Engineer: The target is the tRNA threonylcarbamoyladenosine biosynthesis protein TsaE from Cytophagales.

Target sequence: MVNSRNPVLTIDDVGLKDLEKAASKMLKAAGNQRVWLFLGDMGAGKTTFIKSMAAVLGIKDTVASPTYGIVNEYVDGDGESYYHFDFYRINDESEAEDIGAVEYFDSGKYCFIEWPQKVERLLPGQYVTVNIQAASPTTRRLEMRMYE

Starting minibinder: MSKSNRKYIVPLVSFPSKYKGDWRVVIRFREEGKHKVLHAVIKGLTKKEAEEIVKELEEKLKKYKPVVIVEDGKPYVVIGGKKFEILV

The two are predicted to dock like this:
Amino acid sequence: MVNSRNPVLTIDDVGLKDLEKAASKMLKAAGNQRVWLFLGDMGAGKTTFIKSMAAVLGIKDTVASPTYGIVNEYVDGDGESYYHFDFYRINDESEAEDIGAVEYFDSGKYCFIEWPQKVERLLPGQYVTVNIQAASPTTRRLEMRMYE
Amino acid sequence: MSKSNRKYIVPLVSFPSKYKGDWRVVIRFREEGKHKVLHAVIKGLTKKEAEEIVKELEEKLKKYKPVVIVEDGKPYVVIGGKKFEILV
């Protein structure tokens, strides 16, 4: 994972009730970026934040981690597809490559990616990272970075 | 008996390449009403072979609904009489 010097957006003391506001700010700041990498320890709140992003984007279905699979597809009322990846359980990048992960990442559709470290060599040249760190049991510090 | 009425949709059939003539066919499919995407993949193809398979699949999907079977302990999606192993 490329180590960026400075985040483009830092949001401190984010509780559950603040997540949609934080997601809205990040989506606005990211512009046309569609590939989003979520960094943080297990239990940091990656999937919960992705749910908030999905809600801001108008996805009405309940978003859940694809724990037993690699990717879930969500479709909004206009027929637009959104993809949520969780690479936690893969053992080799070839597993992701075989299903066409690069095609997903290059599709122009939103890709919300948990555990992107498992597929670093497959990532496109442009993406957004969101680092989620526990600040307390109930709050998080969020850092957004953009890579070209 | 059970689950014989499951309905599957195929959002995409494509032929991506990995590197210089290492073409493959990827069938993205899922159960209707579910979000988990399943994949069936054919590797080791030329571009022409992959393109022909995708064209054939697209035509078959106009007429035939995909069906999932298990054969010798392995899952397959069947489209128009042709069988493709599902990656698990």
């Amino acid at each position: 994972m490329v180590n960026s010097r400075n985040p483009v957006l830092t949001i401190d003391d984010v509780g559950l009730k603040d997540l949609e506001k934080a997601a809205s700010k990040m989506l606005k700041a990211a512009g046309n970026q569609r590939v989003w990498l979520f960094l943080g320890d297990m239990g940091a709140g990656k999937t919960t934040f992705i749910k908030s992003m999905a809600a801001v984007l108008g996805i009405k279905d309940t978003v859940a981690s694809p724990t037993y699979g690699i990717v879930n597809e969500y479709v909004d009322g206009d027929g637009e597809s959104y993809y949520h990846f969780d690479f936690y359980r893969i053992n080799d990048e070839s597993e992701a490559e075989d299903i066409g992960a690069v095609e997903y990442f290059d599709s122009g559709k939103y890709c919300f990616i948990e555990w992107p470290q498992k597929v670093e060599r497959l990532l496109p040249g442009q993406y957004v990272t969101v680092n989620i760190q526990a600040a307390s049991p109930t709050t998080r510090r969020l850092e957004m970075r953009m890579y070209e | 008996m059970s689950k014989s009425n499951r309905k599957y949709i195929v959002p995409l059939v494509s032929f991506p390449s990995k590197y210089k003539g290492d073409w493959r066919v990827v069938i993205r499919f899922r159960e209707e009403g579910k979000h988990k995407v399943l994949h069936a993949v054919i590797k080791g193809l030329t571009k022409k072979e992959a393109e022909e398979i995708v064209k054939e699949l697209e035509e078959k999907l106009k007429k035939y609904k995909p069906v999932v079977i298990v054969e010798d302990g392995k899952p397959y999606v069947v489209i128009g009489g042709k069988k493709f192993e599902i990656l698990v």

Analyst: The structures and binding effects here are all computed, so however believable they seem, none is a measurement.

Engineer: The first round swaps V37N and K43E into the binder. What happens?

Analyst: Predicted affinity falls sharply. Binder Val37 packs against target Val71, Asn72 and Glu73; asparagine keeps the backbone hydrogen bond to Val71 but trades that packing for hydrogen bonds to target Glu73 and Tyr104. At binder position 43, a salt bridge with target Asp98 becomes a pairing of like charges. Either change could hurt, and the starting design stays.

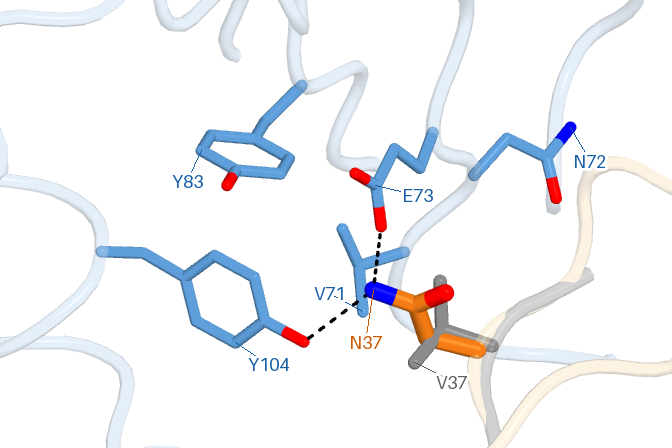
V37N beside target Val71, Asn72, Glu73, Tyr83 and Tyr104, with the old side chain gray, the new one orange and target residues blue. Here and below, any dashes link polar atoms that lie close in one sampled model; the text goes by what most predictions agree on, which may be fewer bonds.

Engineer: What about P11K with V37I?

Analyst: That ranks better and becomes the running best. On the binder's first strand, Pro11 only grazes target Glu73, whereas lysine forms a salt bridge with it. In the binder loop, Ile37 keeps valine's contacts and also reaches target Tyr83 and Tyr104. Charge pairing and fuller nonpolar packing may both contribute.

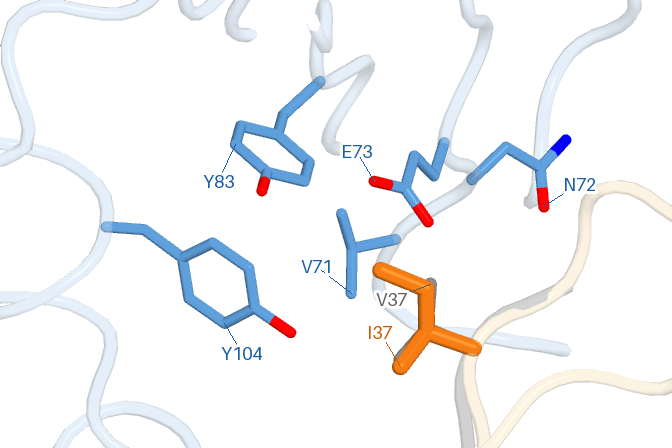
V37I with target Val71, Asn72, Glu73, Tyr83 and Tyr104.

Engineer: On top of that, K20H and K36Q?

Analyst: Predicted affinity rises, so both loop swaps carry forward. Their own contacts explain little: binder His20 just brushes target Glu97, and Gln36, like the lysine before it, skims the target around Val71. Binder Tyr19 gains packing on target Glu93 and Ser94, so the benefit may be indirect.

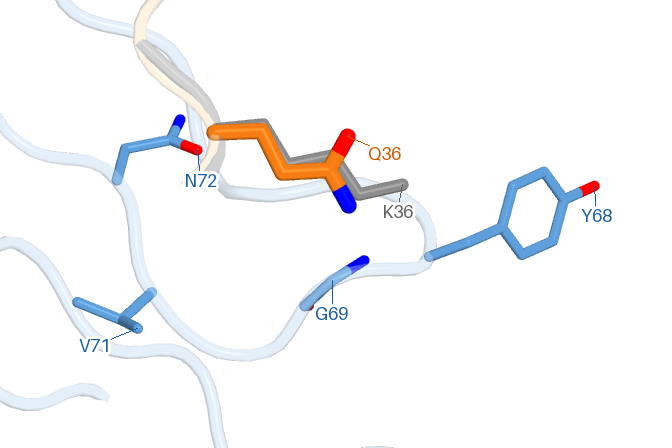
K36Q near target Tyr68, Gly69, Val71 and Asn72.

Engineer: How do F15L and H39R fare?

Analyst: They rank far worse, and the complex has no reliable predicted arrangement. In the running best, binder Phe15 lies against target Gly100 and Glu103, while His39, on the binder's third strand, packs on target Ile99 and hydrogen-bonds to Tyr104. A long, charged arginine may fit poorly there, but I have no trustworthy new contacts to compare.

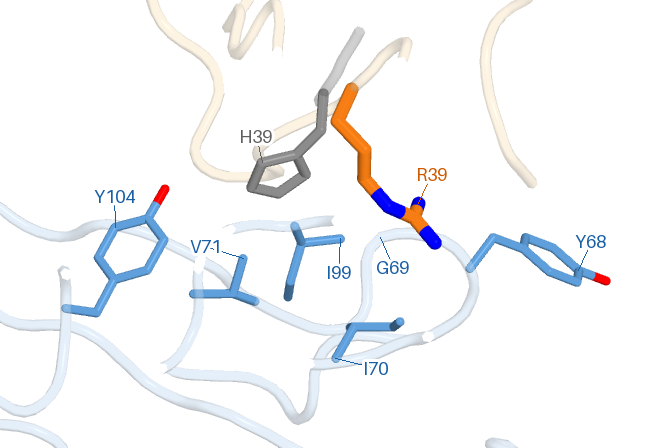
H39R with target Tyr68, Val71, Ile99 and Tyr104.

Engineer: And F15L paired with S17L?

Analyst: The pair ranks worse. Binder Leu15 keeps target Glu103 but loses Gly100, whose lack of a side chain may suit a flat ring. Binder Ser17 hydrogen-bonds to target Glu97; leucine has no hydroxyl and settles against Glu103 instead. The neighboring binder loop also loses hydrogen bonds to target Glu93 and Glu97.

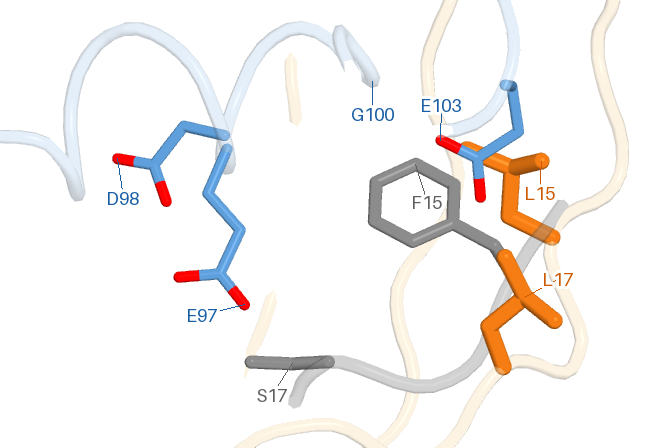
F15L and S17L with target Glu97, Asp98, Gly100 and Glu103.

Engineer: What do K11R, H35N and H39L do?

Analyst: They bring a large fall in predicted affinity. Binder Arg11 still pairs with target Glu73 but drops lysine's hydrogen bond to Ser81. Binder Asn35 preserves histidine's contacts and adds a hydrogen bond to target Asp61. Binder Leu39 still packs on target Ile99 but cannot hydrogen-bond to Tyr104. The lost bonds are plausible causes, though neither is isolated.

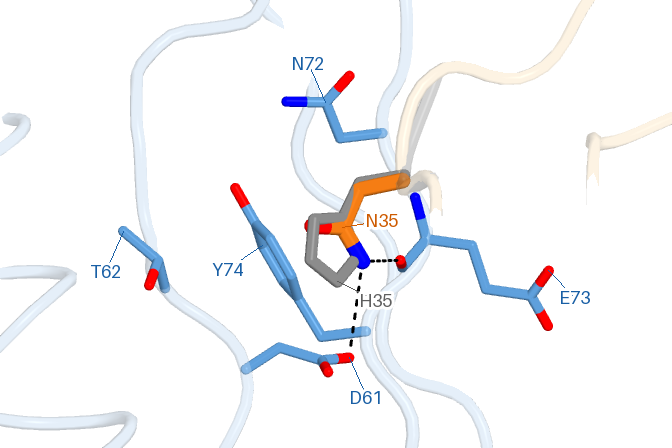
H35N among target Asp61, Thr62, Asn72, Glu73 and Tyr74.

Engineer: Next, F15L, Y19E and K43H?

Analyst: This design ranks worse. Binder Tyr19 hydrogen-bonds to target Glu93 and packs across it, Ser94, Glu97 and Leu122. Glutamate makes no lasting contact, as one might expect of an acid facing acids. Binder Leu15 again loses target Gly100, and His43 gives up lysine's salt bridge to target Asp98.

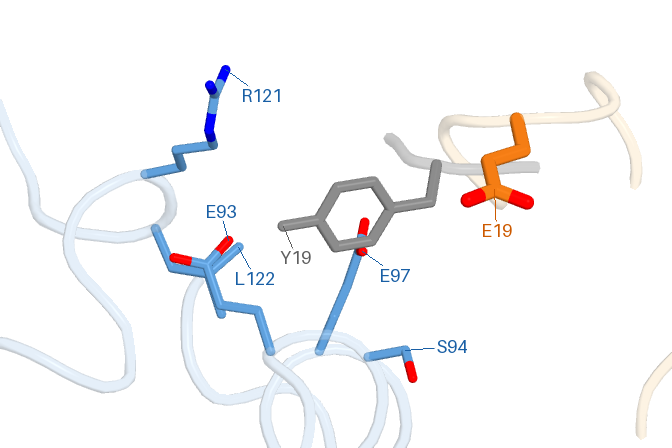
Y19E near target Glu93, Ser94, Glu97 and Leu122.

Engineer: How about R28I, H39W and K43R?

Analyst: Predicted affinity falls a long way. On the binder's second strand, Arg28 rests on target Tyr104, and the shorter isoleucine loses touch. Binder Trp39 keeps target Ile99 but lacks histidine's hydrogen bond to Tyr104. Binder Arg43 preserves the salt bridge with target Asp98, so I suspect the losses around Tyr104.

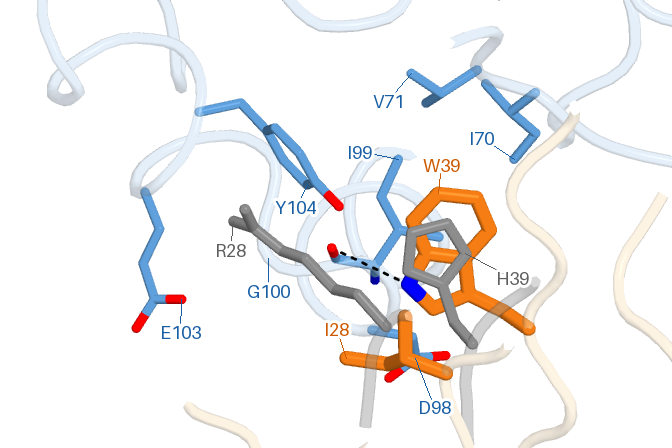
H39W and R28I with target Val71, Ile99, Glu103 and Tyr104.

Engineer: Suppose the swaps are R28K and I37Y?

Analyst: Then it ranks far worse. Binder Lys28 packs on target Tyr104 as arginine does. Binder Tyr37 gains a hydrogen bond to target Glu73 but loses isoleucine's packing on Val71, Tyr83 and Tyr104. The ring may be too bulky for that nonpolar patch.

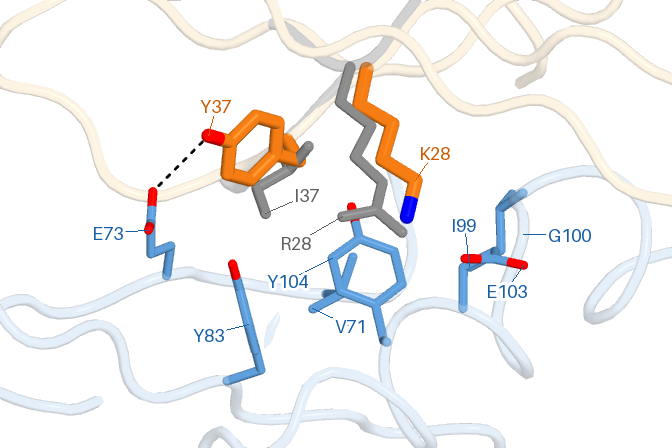
I37Y and R28K with target Val71, Glu73, Tyr83 and Tyr104.

Engineer: What comes of P16Y, W23Y and F29V?

Analyst: Predicted affinity rises, giving a new running best. Binder Tyr16 only grazes target Glu97, and binder positions 23 and 29 make no stable target contact before or after. At target Asp98, binder His20 gains a hydrogen bond while Lys43 loses its salt bridge. The swaps may adjust the binder's own strands, but the contacts don't settle the reason.

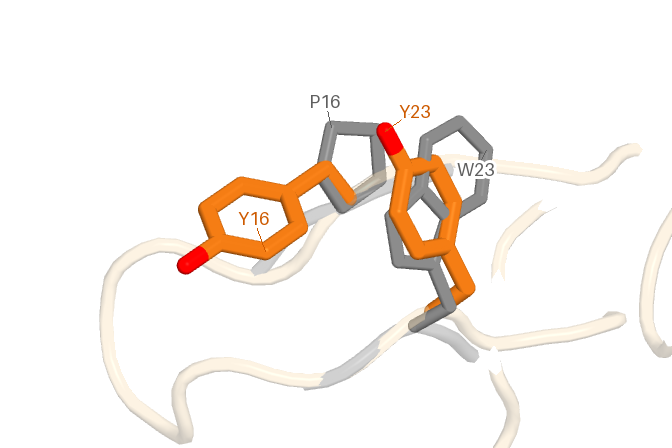
P16Y and W23Y, with no target residue close enough to draw.

Engineer: From there, Y19R, R30F and I37W?

Analyst: The result ranks far worse. Binder Arg19 forms salt bridges with target Asp92 and Glu93 but loses most of tyrosine's packing. Replacing binder Arg30 removes a salt bridge to target Glu73, and Lys11 loses its own too. Binder Trp37, like tyrosine earlier, hydrogen-bonds to target Glu73 while leaving Val71, Tyr83 and Tyr104 unpacked. The new polar contacts apparently fail to compensate.

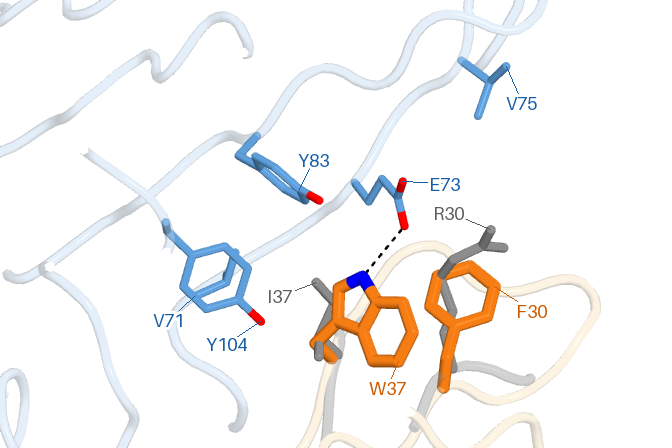
I37W and R30F with target Val71, Glu73, Val75, Tyr83 and Tyr104.

Engineer: What if H20K and I37V restore those two starting residues?

Analyst: Predicted affinity is about level, and the running best stays. Binder Lys20 loses histidine's hydrogen bond to target Asp98, but Lys43 regains its salt bridge there. Binder Val37 gives up target Tyr83 and Tyr104 while keeping Val71 and Glu73. Isoleucine's extra reach seems dispensable in this combination.

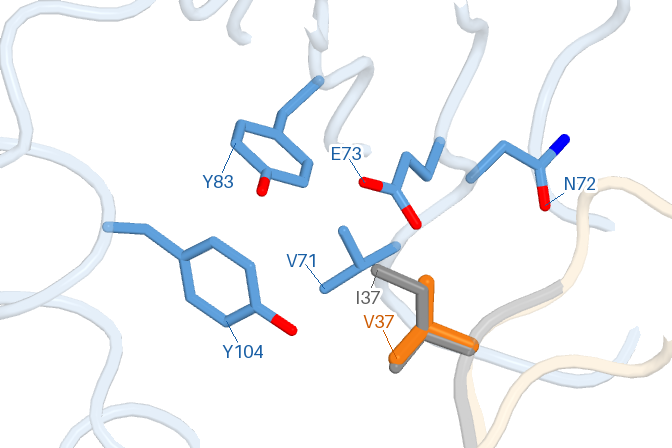
I37V beside target Val71, Glu73, Tyr83 and Tyr104.

Engineer: And H20K together with F15Y?

Analyst: Here predicted affinity falls. Binder Tyr15 hydrogen-bonds to the target backbone at Glu97 and Gly100 but loses phenylalanine's packing on Glu97 and Glu103. Binder Lys20 again drops the bond to target Asp98, and Tyr19 lets go of target Glu93 and Ser94. Since H20K is tolerated in the previous round, I suspect the added hydroxyl, though it isn't tested alone.

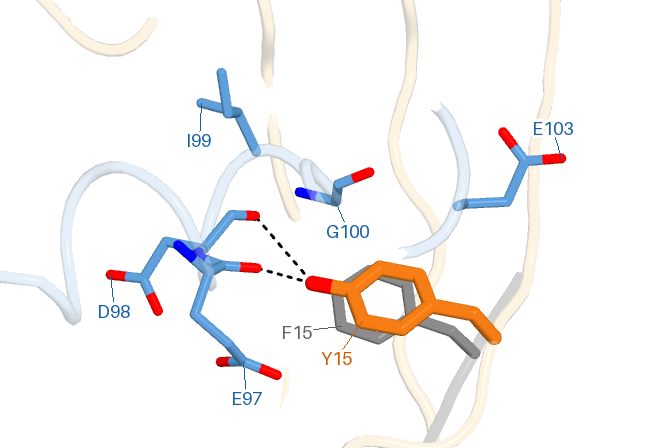
F15Y with target Glu97, Asp98, Gly100 and Glu103.

Engineer: Where do R28M and R30G land?

Analyst: They rank far worse. Binder Met28 still packs on target Tyr104 but lacks arginine's hydrogen bond to it. Binder Gly30 loses both packing and the salt bridge at target Glu73, and glycine can also loosen a strand. Removing two positive charges probably suits this acidic surface poorly.

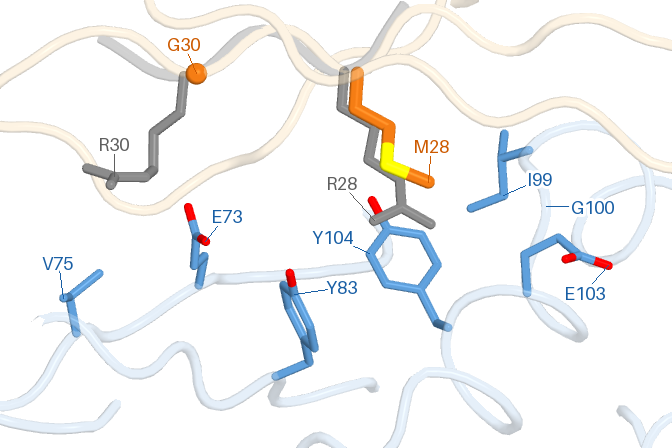
R28M and R30G with target Glu73, Tyr83, Glu103 and Tyr104.

Engineer: What is the effect of K11Q, S17K and H39F?

Analyst: Predicted affinity falls steeply. Binder Gln11 loses lysine's links to target Glu73 and Ser81. Binder Lys17 loses serine's hydrogen bond to target Glu97, despite carrying the opposite charge to it. Binder Phe39 packs on target Val71, Ile99 and Tyr104, but cannot form histidine's hydrogen bond. The wider packing seems not to cover these polar losses.

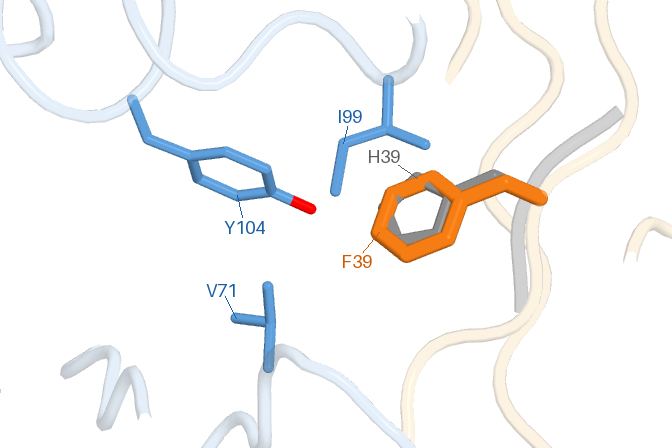
H39F against target Val71, Ile99 and Tyr104.

Engineer: Now K11Y, Y16F and S17E?

Analyst: That combination ranks far worse. Binder Tyr11 replaces the salt bridge to target Glu73 with a hydrogen bond and packing. Binder Phe16 moves onto target Asp98, Gly100 and Glu103, while Phe15 loses the latter two. Binder Glu17 lacks serine's bond to target Glu97 and may be repelled by it, perhaps shifting the strand.

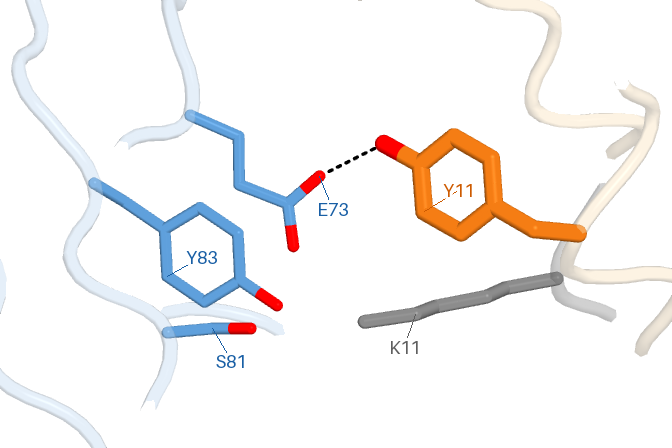
K11Y near target Glu73, Ser81 and Tyr83.

Engineer: How do Y19R, Q36N and H39F compare?

Analyst: They rank worse than the running best. Binder Arg19 forms a salt bridge with target Glu97 but loses tyrosine's hold on Glu93 and Leu122. Binder Asn36, like glutamine, hardly meets the target. Binder Phe39 again packs more widely without the hydrogen bond to target Tyr104. The swaps at 19 and 39 are the likelier causes.

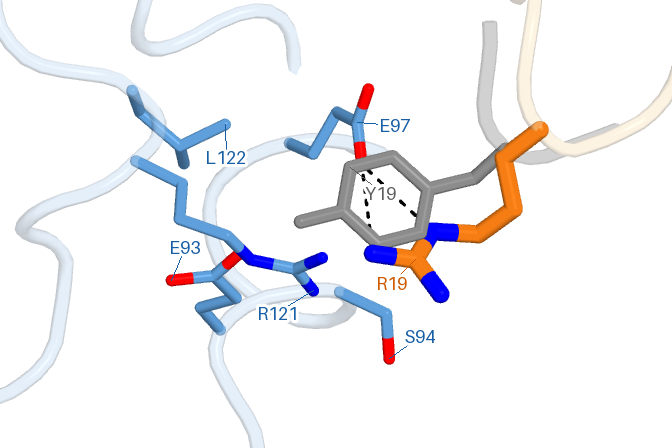
Y19R with target Glu93, Ser94, Glu97 and Leu122.

Engineer: And K11Q with L87M?

Analyst: Predicted affinity is essentially unchanged, so neither is kept. Binder Gln11 loses target Glu73 and Ser81, while binder Met87 packs on target Ile99, which leucine only brushes. Either these changes offset each other, or Lys11 matters less than its contacts suggest.

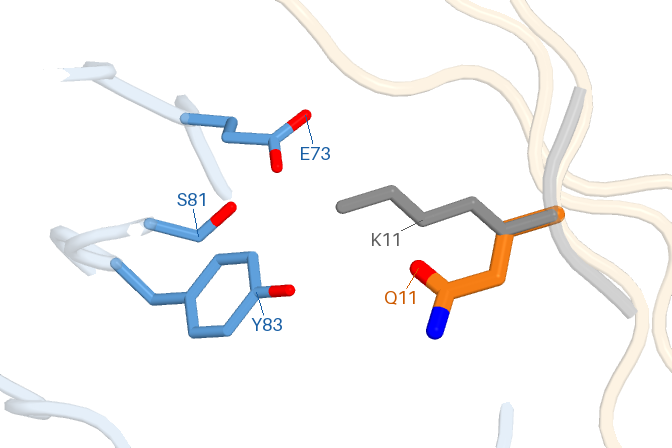
K11Q beside target Glu73, Ser81 and Tyr83.

Engineer: Which design is best overall?

Analyst: The one carrying P11K, P16Y, K20H, W23Y, F29V, K36Q and V37I. It ranks far better than the start, with a confidently predicted interface.

Final sequence: MSKSNRKYIVKLVSFYSKYHGDYRVVIRVREEGKHQILHAVIKGLTKKEAEEIVKELEEKLKKYKPVVIVEDGKPYVVIGGKKFEILV

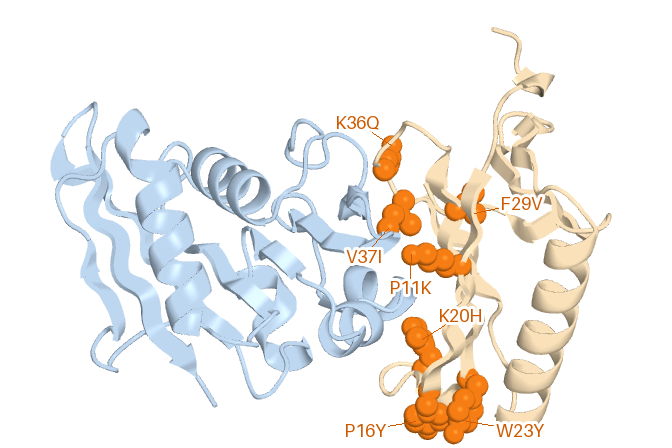
The whole final complex, with the target pale blue, the binder pale orange and side chains that differ from the start as orange spheres.

Engineer: So what does this target want from a binder?

Analyst: The predictions favor backbone pairing with the target strand: binder His35 with target Glu73, and binder position 37 with target Val71. Position 37 suits a compact, branched nonpolar residue, isoleucine or valine. Binder His39 and Arg28 both hydrogen-bond to target Tyr104, with His39 and Val26 packing on target Ile99. Binder Arg30 pairs with target Glu73, aided by the seemingly more replaceable Lys11, and binder Arg24 pairs with target Asp98.

Along the target's acidic stretch from Glu93 to Glu103, they favor binder Phe15 for flat packing, Ser17 for a short hydrogen-bonding side chain, and Tyr19 for both packing and bonding.

They disfavor asparagine or large rings at binder position 37, acids at 17, 19 or 43, and replacing Phe15, Tyr19, Arg28, Arg30 or His39, even when the substitute adds a contact. Every swap comes with others, so these preferences are inferred from patterns across rounds.